# Tuning an antibody against a butterfly FLYWCH-type domain

The site on this target posed a mixed chemical problem. Its strands and loops set greasy side chains beside charged ones, with glycines that left the backbone open to contact. An antibody had to cover the nonpolar patches while giving partners to any polar groups it shut away from water.

The target was a FLYWCH-type domain-containing protein from Papilionoidea, possibly a single domain of it: MFSDKIQFLPTLGGKTIVMYQNYTFSYVNGKRCLRCSRKLTMKCDARLTLDAQGNIVSALTKHNHPPPKFHRTSEGLYIKLQ

The starting design was an antibody Fv: VH: QVQLVQSGAEVKKPGSSVKVSCKASGYTIISNVTHWVRQAPGQGLEWIGYIDPEDGDIEYNQKFKDKATITADESTNTAYMELSSLRSEDTAVYYCARLRVPSTYWGQGTLVTVSS VL: DIQMTQSPSTLSASVGDRVTITCSASSSISLVHWYQQKPGKAPKLLIYTTSNLASGVPARFSGSGSGTEFTLTISSLQPDDFATYYCHQLQYLPQTFGQGTKVEVK

Co-folded model of the target and the binder:
């Protein structure tokens, strides 16, 4: 079942990934626009736009790849598997 | 053994730029997130940004967005941070770091002094 | 921006004392990391994900907390522990550190 909310996934490398509906996103220009993490490697055009309160205003959630898989360590950190 | 070796201290005039290098050994820069953190004299730690070359994710503290440019070079296994339009307020020790838990590795720091 | 406020800013203590440092976040976060720094040296990771000891860190260090309140505890202060300590949040950008707590000899 997919989550309707943005989730924060802390990783081993001191970076926190934004997840929505089992796909991951990175900020564009440090603003309220987010692009799929696979934009560069897979040419995925999925993206999110948030309002000033952090609510999703628009979502293009059609991905050209399956959702990435993660392993969650016992310490609560996420490792990307594929 | 993991190590980050930074370029040496710099004394710069206001308005100039400086490029700090951070050479990694014991791991590949392109498979790891590299963070940059500064510490002004007598002050605490301030996060500047990171580069994640694996997925092309480069993020900056908005305070430094027009000041700092972070890059990485696979062929030399070296990360860089360039500071532009230097002002006296930019005087600080600048660290590169691999903040991978449970063991972090930090460069030795690069003192950048900006004075006229 | 998430402000991380440490208390106290400076703490005078003797060897053998129990030391507690707090870190308050301006909004709820899921975890913090803690770093130790000595003069002229780069910071060193002590605690990651709020409560887990980093590699090589003695068991006298511990961490706890959730939401907006996090603590670092040194159960019996040793001479090597006189240093400055920082908490770190990385959930929201920009990542932010607390202002630091200097633990110094009494």
């Amino acid at each position: 079942m997919f989550s309707d909310k943005i989730q924060f996934l802390p990783t081993l490398g001191g970076k926190t990934i934004v997840m929505y509906q089992n796909y991951t996103f990175s900020y564009v220009n440090g603003k309220r626009c987010l692009r799929c993490s696979r934009k560069l490697t897979m040419k995925c055009d999925a993206r999110l736009t948030l309002d000033a309160q952090g609510n999703i205003v628009s979502a293009l959630t059609k991905h050209n790849h399956p959702p990435p898989k993660f392993h969650r360590t016992s310490e609560g950190l996420y490792i990307k598997l594929q | 053994q993991v190590q980050l070796v930074q370029s040496g201290a710099e004394v710069k005039k206001p308005g100039s730029s400086v490029k700090v290098s951070c050479k990694a050994s014991g791991y590949t820069i392109i498979s790891n997130v590299t963070h940059w953190v500064r510490q002004a004299p007598g002050q605490g730690l301030e996060w500047i940004g990171y580069i994640d070359p694996e997925d092309g994710d480069i993020e900056y503290n908005q305070k430094f967005k027009d000041k700092a440019t972070i890059t990485a070079d696979e062929s030399t296994n070296t990360a860089y941070m360039e500071l532009s339009s230097l002002r006296s307020e930019d005087t600080a020790v600048y660290y590169c770091a691999r903040l991978r838990v449970p063991s972090t590795y930090w460069g030795q720091g690069t003192l950048v002094t900006v004075s006229s | 921006d998430i402000q991380m406020t440490q208390s106290p800013s400076t703490l005078s203590a003797s060897v053998g004392d129990r030391v507690t440092i707090t870190c308050s976040a301006s909004s709820s976060i899921s975890l913090v990391h803690w770093y130790q720094q000595k003069p002229g040296k780069a910071p060193k990771l002590l605690i990651y994900t709020t409560s887990n000891l980093a590699s090589g860190v003695p068991a006298r260090f511990s961490g706890s907390g959730s939401g907006t309140e996090f603590t670092l505890t040194i159960s019996s202060l040793q001479p090597d522990d006189f240093a400055t300590y920082y908490c770190h949040q990385l959930q929201y950008l920009p990542q932010t550190f607390g202002q630091g707590t200097k633990v110094e000899v009494k």

All structures and all changes in binding were computed, not measured. Residues are numbered sequentially along each chain rather than by an antibody convention. Each step mutated the best design so far, called the parent, and was compared with it.

## Step 1: heavy-chain L99S and light-chain Q95H

Heavy-chain Leu99, in CDR-H3, only grazed target Leu12, Gly13 and Gly14. Light-chain Gln95, in CDR-L3, hydrogen-bonded to the Gly14 backbone. Together, L99S and Q95H were predicted to diminish binding greatly, and the variant had no reliable pose. Histidine may have been unable to reproduce the hydrogen bond, or serine may have left a cavity; the two effects could not be separated.

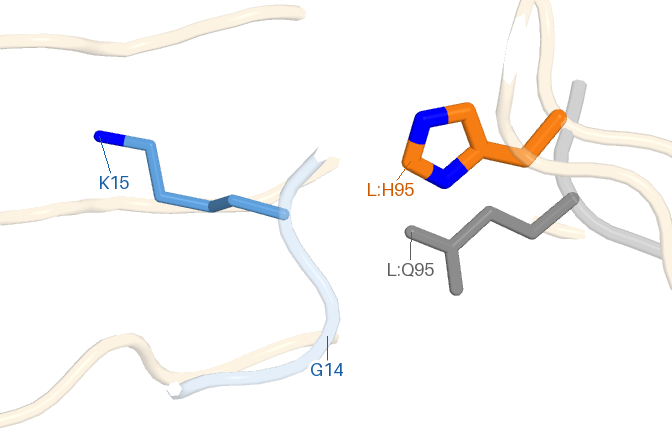
Light-chain Q95H near target Gly14 and Lys15, with the old side chain gray, the new one orange and target residues blue. The close-ups each come from a single predicted structure, whose polar contacts are dashed; only those that persist from model to model count as bonds in the text.

## Step 2: heavy-chain Y50R and D55Y, light-chain N52Y

In CDR-H2, heavy-chain Tyr50 lay against target Lys15 and Asp55 formed a salt bridge with it. Light-chain Asn52, in CDR-L2, touched target Glu75. The calculation strongly disfavored the three mutations and gave no trustworthy placement. Removing an acid and adding arginine probably made the surroundings of Lys15 inhospitable to its positive charge.

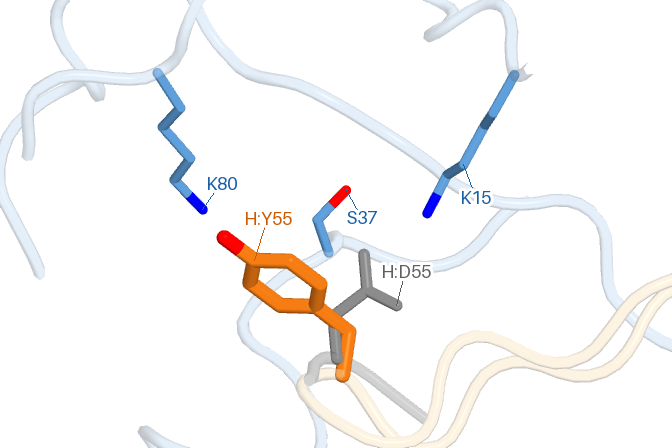
Heavy-chain D55Y, laid onto the parent's pose, with target Lys15, Ser37 and Lys80.

## Step 3: heavy-chain D52Q and D55N

Heavy-chain Asp52 and Asp55 both formed salt bridges with target Lys15. Exchanging them for neutral amides was predicted to be damaging. Gln52 still hydrogen-bonded to the lysine, but Asn55 merely brushed it and target Leu40, and light-chain Tyr48 lost its hydrogen bond to target Glu75. Polarity alone apparently could not replace the charge of this pair.

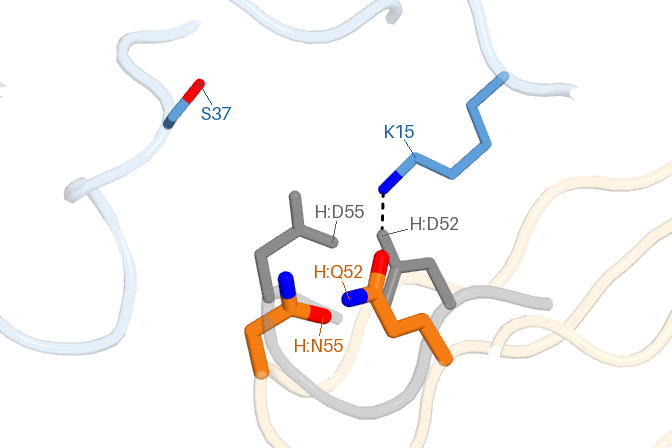
Heavy-chain D52Q and D55N with target Lys15 and Ser37.

## Step 4: light-chain L31Y and Y92F

Light-chain Leu31, in CDR-L1, rested on target Pro10, and Tyr92, in CDR-L3, on target Phe8. The double mutation was predicted to boost binding, and it became the parent.

Tyr31 kept the Pro10 contact and added a hydrogen bond to target Thr16, while Phe92 touched target Gly54 as well as Phe8. Elsewhere, heavy-chain Val33 met target Gly13 and heavy-chain Glu59 bonded to the backbone of target Asn29 and Gly30, although light-chain Tyr48 and Thr49 left target Leu77. Aromatic rings pack well against proline, so tyrosine plausibly did two jobs, but this step could not divide the credit.

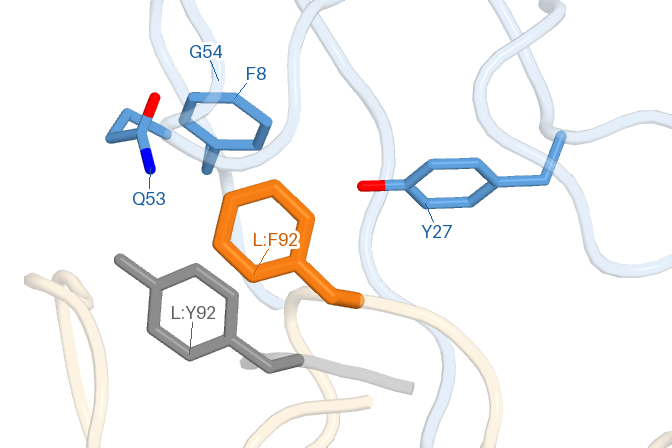
Light-chain Y92F with target Phe8, Tyr27, Gln53 and Gly54.

## Step 5: heavy-chain R100Y

Heavy-chain Arg100, in CDR-H3, packed against target Leu12. R100Y proved inferior by the score. Tyrosine touched both Leu12 and Gly13, and heavy-chain Leu99 gained a backbone hydrogen bond to target Gly14, but light-chain Tyr48 lost its bond to target Glu75. These contacts did not clearly explain the decline.

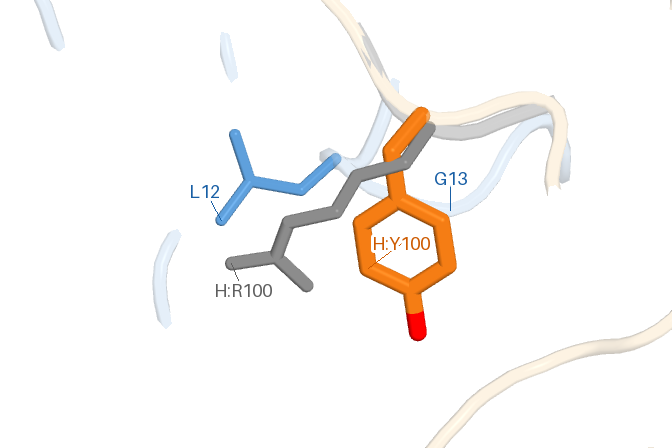
Heavy-chain R100Y with target Leu12 and Gly13.

## Step 6: light-chain Y31F and Y48R

Light-chain Tyr31 covered target Pro10 and bonded to Thr16. Light-chain Tyr48, a framework residue, both touched and hydrogen-bonded to target Glu75. Changing both was predicted to be severely damaging, and no dependable pose emerged. Phenylalanine lacked the hydroxyl for Thr16, and arginine, though opposite in charge to Glu75, may have fitted poorly. Either could have been responsible.

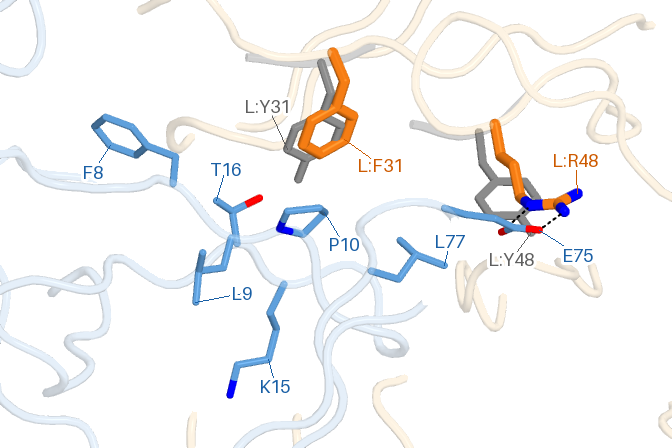
Light-chain Y31F and Y48R with target residues including Pro10, Thr16, Glu75 and Leu77.

## Step 7: heavy-chain V33I

Heavy-chain Val33, in CDR-H1, contacted target Gly13 and Lys15. V33I was predicted to be tolerated without a clear gain, so valine stayed. Isoleucine touched the same residues, suggesting that its extra carbon had room but found nothing new to cover.

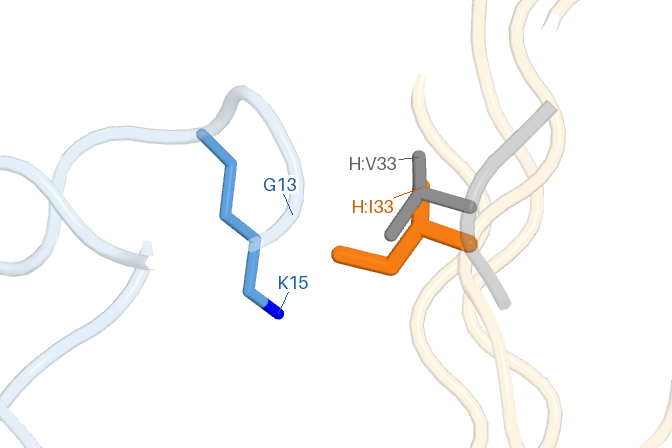
Heavy-chain V33I with target Gly13 and Lys15.

## Step 8: light-chain Q91T

Light-chain Gln91, in CDR-L3, lay against target Phe8, and its backbone bonded to target Tyr27. The calculation favored Q91T, which was carried forward. Threonine preserved both interactions. Light-chain Ser30 gained a hydrogen bond to the Phe8 backbone, while light-chain Leu90 lost contact with target Lys15. The shorter, branched side chain may have let the neighboring loop settle against the Phe8 strand.

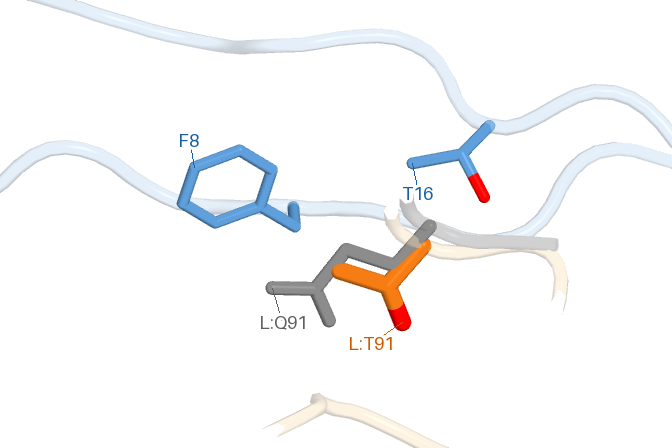
Light-chain Q91T with target Phe8 and Thr16.

## Step 9: light-chain Y31L

Y31L restored the original leucine where light-chain Tyr31 had engaged target Pro10 and Thr16. The reversal was predicted to diminish binding. Leucine still reached Pro10 but could not bond to Thr16. Light-chain Ser30 also lost its bond to target Phe8 and light-chain Thr49 left Pro10, although light-chain Leu90 regained target Lys15. This single mutation showed that tyrosine mattered in its own right, probably through both ring and hydroxyl.

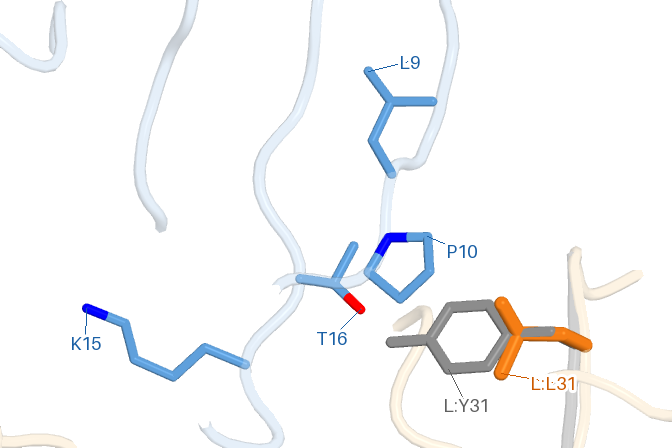
Light-chain Y31L with target Leu9, Pro10, Lys15 and Thr16.

## Step 10: heavy-chain V33L and light-chain L93Y

Heavy-chain Val33 touched target Gly13 and Lys15, and light-chain Leu93, in CDR-L3, touched target Tyr27 and Gly30. The calculation disfavored the pair of mutations. Leu33 retained only Lys15, and Tyr93 found no new partners. Valine and isoleucine branch next to the backbone whereas leucine does not, which might explain the lost Gly13 contact, though Tyr93 could also have carried the cost.

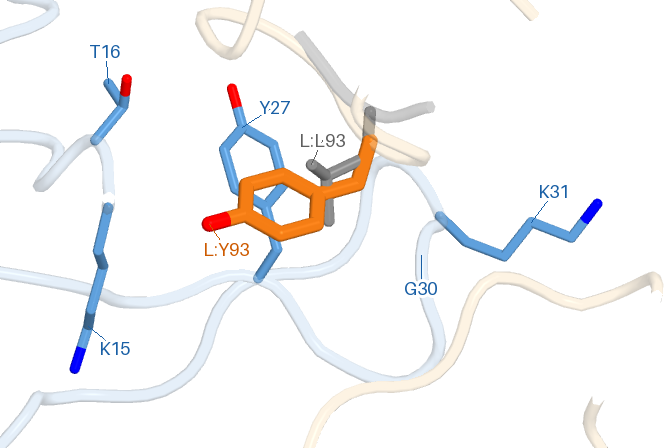
Light-chain L93Y with target residues including Tyr27, Gly30 and Lys31.

## Step 11: heavy-chain V101W

Heavy-chain Val101, in CDR-H3, shared a backbone hydrogen bond with target Leu12 and packed against Leu12 and Leu77. By the score, V101W was inferior. Tryptophan kept those interactions, touched target Gly14 and bonded to the target Thr11 backbone. Heavy-chain Leu99 and light-chain Leu90 also gained contacts, but light-chain Ser30 lost its bond to target Phe8. The bulky ring may have shifted the fit, offsetting its added contacts.

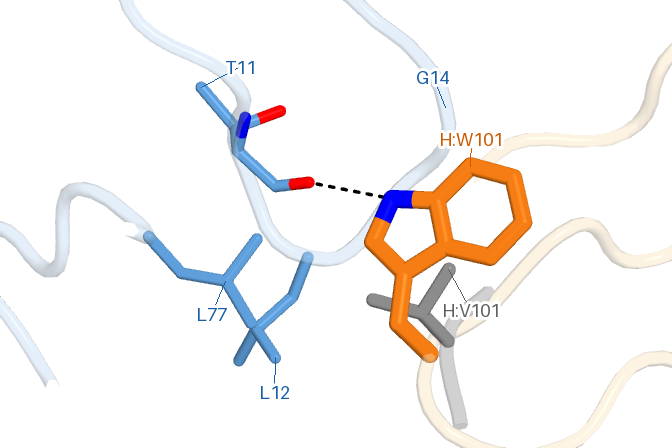
Heavy-chain V101W with target Thr11, Leu12, Gly14 and Leu77.

## Step 12: light-chain N52K and T91Q

Light-chain Asn52 touched target Glu75, while Thr91 met target Phe8 and bonded through its backbone to Tyr27. Introducing lysine and restoring glutamine was predicted to diminish binding sharply. Lys52 touched Glu75 without forming a salt bridge. Gln91 kept the local contacts, but the bond between light-chain Ser30 and target Phe8 vanished as light-chain Leu90 returned to target Lys15. Undoing step 8 probably accounted for part of the loss; lysine's share remained uncertain.

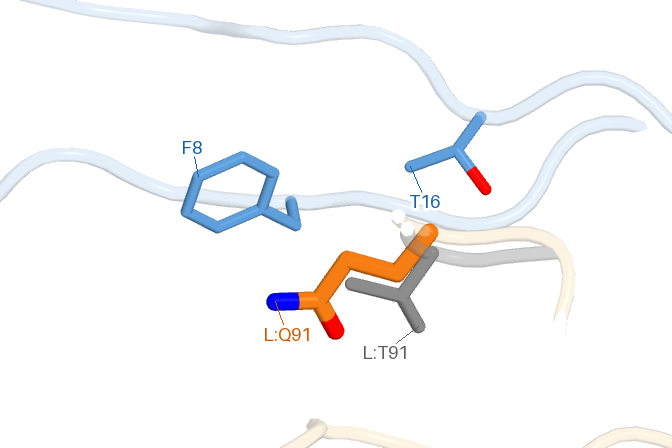
Light-chain T91Q with target Phe8 and Thr16.

## Step 13: light-chain Y31V, F92M and L93I

Light-chain Tyr31 engaged target Pro10 and Thr16, Phe92 covered target Phe8 and Gly54, and Leu93 met target Tyr27 and Gly30. The triple mutant was far inferior by the score. Its new side chains kept those packing partners, but the Thr16 hydrogen bond disappeared, as did bonds from heavy-chain Glu59 to target Asn29 and light-chain Tyr48 to target Glu75. Losing Tyr31 likely contributed, as in step 9, and the other mutations may have compounded it.

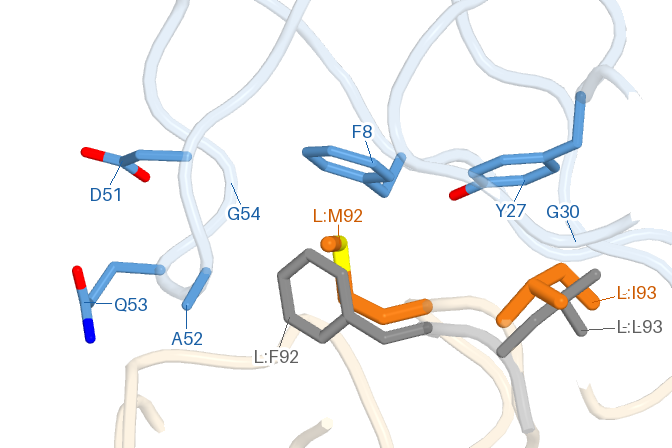
Light-chain F92M and L93I with target residues including Phe8, Tyr27, Gly30 and Gly54.

## Step 14: light-chain N52Y

Light-chain Asn52, which touched target Glu75, was now changed to tyrosine alone. Predicted binding was essentially unchanged, and asparagine stayed. Tyr52 kept the contact and bonded to the target Ser74 backbone, while light-chain Thr49 left target Pro10. This tolerance suggested that the heavy-chain mutations had caused the loss in step 2, although the parent had since changed.

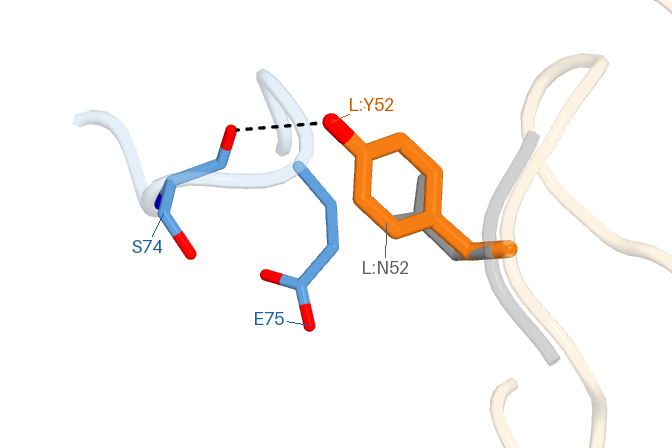
Light-chain N52Y with target Ser74 and Glu75.

## Step 15: heavy-chain E59Q

Heavy-chain Glu59, in CDR-H2, hydrogen-bonded to the backbone of target Asn29 and Gly30. E59Q was predicted to be neutral and was not kept. Glutamine maintained those bonds and added one to the target Tyr27 backbone. Negative charge therefore seemed dispensable here, and the extra bond brought no evident benefit.

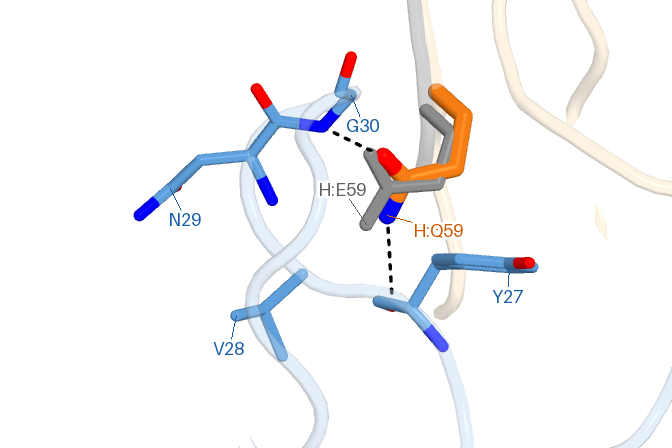
Heavy-chain E59Q with target Tyr27, Val28, Asn29 and Gly30.

## Step 16: heavy-chain G56P, D57M and E59M

In CDR-H2, heavy-chain Gly56 had no lasting target contact, Asp57 formed a salt bridge with target Lys15, and Glu59 bonded to the backbone of target Asn29 and Gly30. The combined mutations were predicted to be advantageous, giving a new parent.

Pro56 touched target Leu40, and its backbone bonded to target Arg35. Met57 rested on target Val28, and Met59 spread across Tyr27, Val28 and Asn29. Heavy-chain Asp55 gained a salt bridge with Arg35, and the backbones of heavy-chain Ile58 and Tyr60 bonded to Asn29. Light-chain Tyr48 lost its bond to target Glu75, and light-chain Leu93 left target Gly30.

Proline may have stiffened the loop while the flexible methionines covered nonpolar surface, with heavy-chain Asp52 and Asp55 still answering the charge of Lys15. No single mutation could claim the gain.

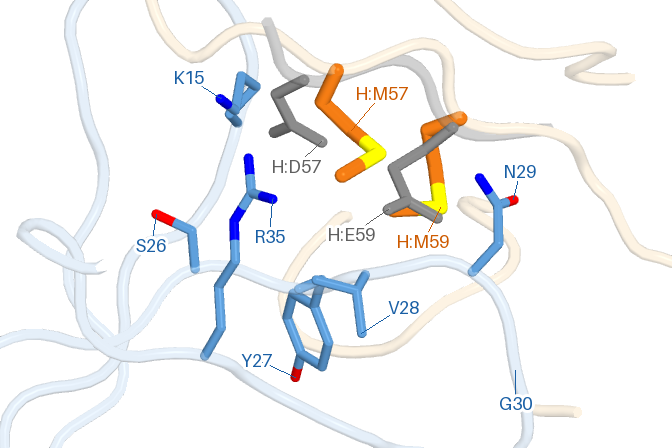
Heavy-chain D57M and E59M with target residues including Lys15, Tyr27, Val28, Asn29 and Arg35.

## Step 17: heavy-chain I58V and L99Y, light-chain Y48T

Heavy-chain Ile58 bonded through its backbone to target Asn29, heavy-chain Leu99 skimmed target Leu12 to Gly14, and light-chain Tyr48 touched target Glu75. The calculation rated the variant about level with the parent, which was retained. Val58 kept the backbone bond, Tyr99 packed against Gly13 and Gly14, and Thr48 made no steady contact. Heavy-chain Val33 left target Lys15, and light-chain Ser30 lost its bond to target Phe8. Gains and losses may have cancelled.

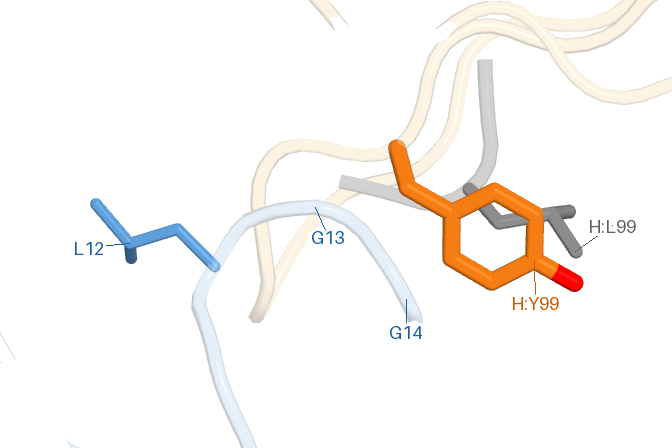
Heavy-chain L99Y with target Leu12, Gly13 and Gly14.

## What the predictions favored for this target

The best design came from step 16 and carried heavy-chain G56P, D57M and E59M with light-chain L31Y, Q91T and Y92F. It was far superior to the start by the score, with a confidently modelled interface.

Its sequence was: VH: QVQLVQSGAEVKKPGSSVKVSCKASGYTIISNVTHWVRQAPGQGLEWIGYIDPEDPMIMYNQKFKDKATITADESTNTAYMELSSLRSEDTAVYYCARLRVPSTYWGQGTLVTVSS VL: DIQMTQSPSTLSASVGDRVTITCSASSSISYVHWYQQKPGKAPKLLIYTTSNLASGVPARFSGSGSGTEFTLTISSLQPDDFATYYCHQLTFLPQTFGQGTKVEVK

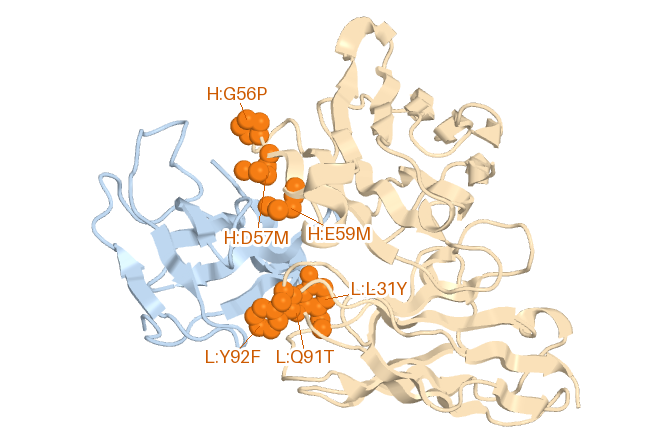
The final complex, with the target pale blue, the antibody pale orange and side chains that differ from the start as orange spheres.

Around target Lys15, the predictions favored the acidic pair of heavy-chain Asp52 and Asp55, with Tyr50 alongside. Heavy-chain His35 and light-chain Gln95 supplied hydrogen bonds to the neighboring glycine backbone. Toward target Tyr27, Val28 and Leu40, they favored heavy-chain Pro56, Met57 and Met59 as a nonpolar group.

On the light chain, the clearest preferences were tyrosine at 31, spanning target Pro10 and Thr16, and compact threonine at 91 beside target Phe8. Light-chain Phe92 and Leu93 added hydrophobic cover, though neither was tested alone.

The predictions argued against neutralizing both Lys15 partners, making light-chain 31 aliphatic, or replacing heavy-chain Arg100 or Val101 with the aromatic residues tried beside target Leu12. They favored side chains suited to the local shape and charge over those that simply made more contacts.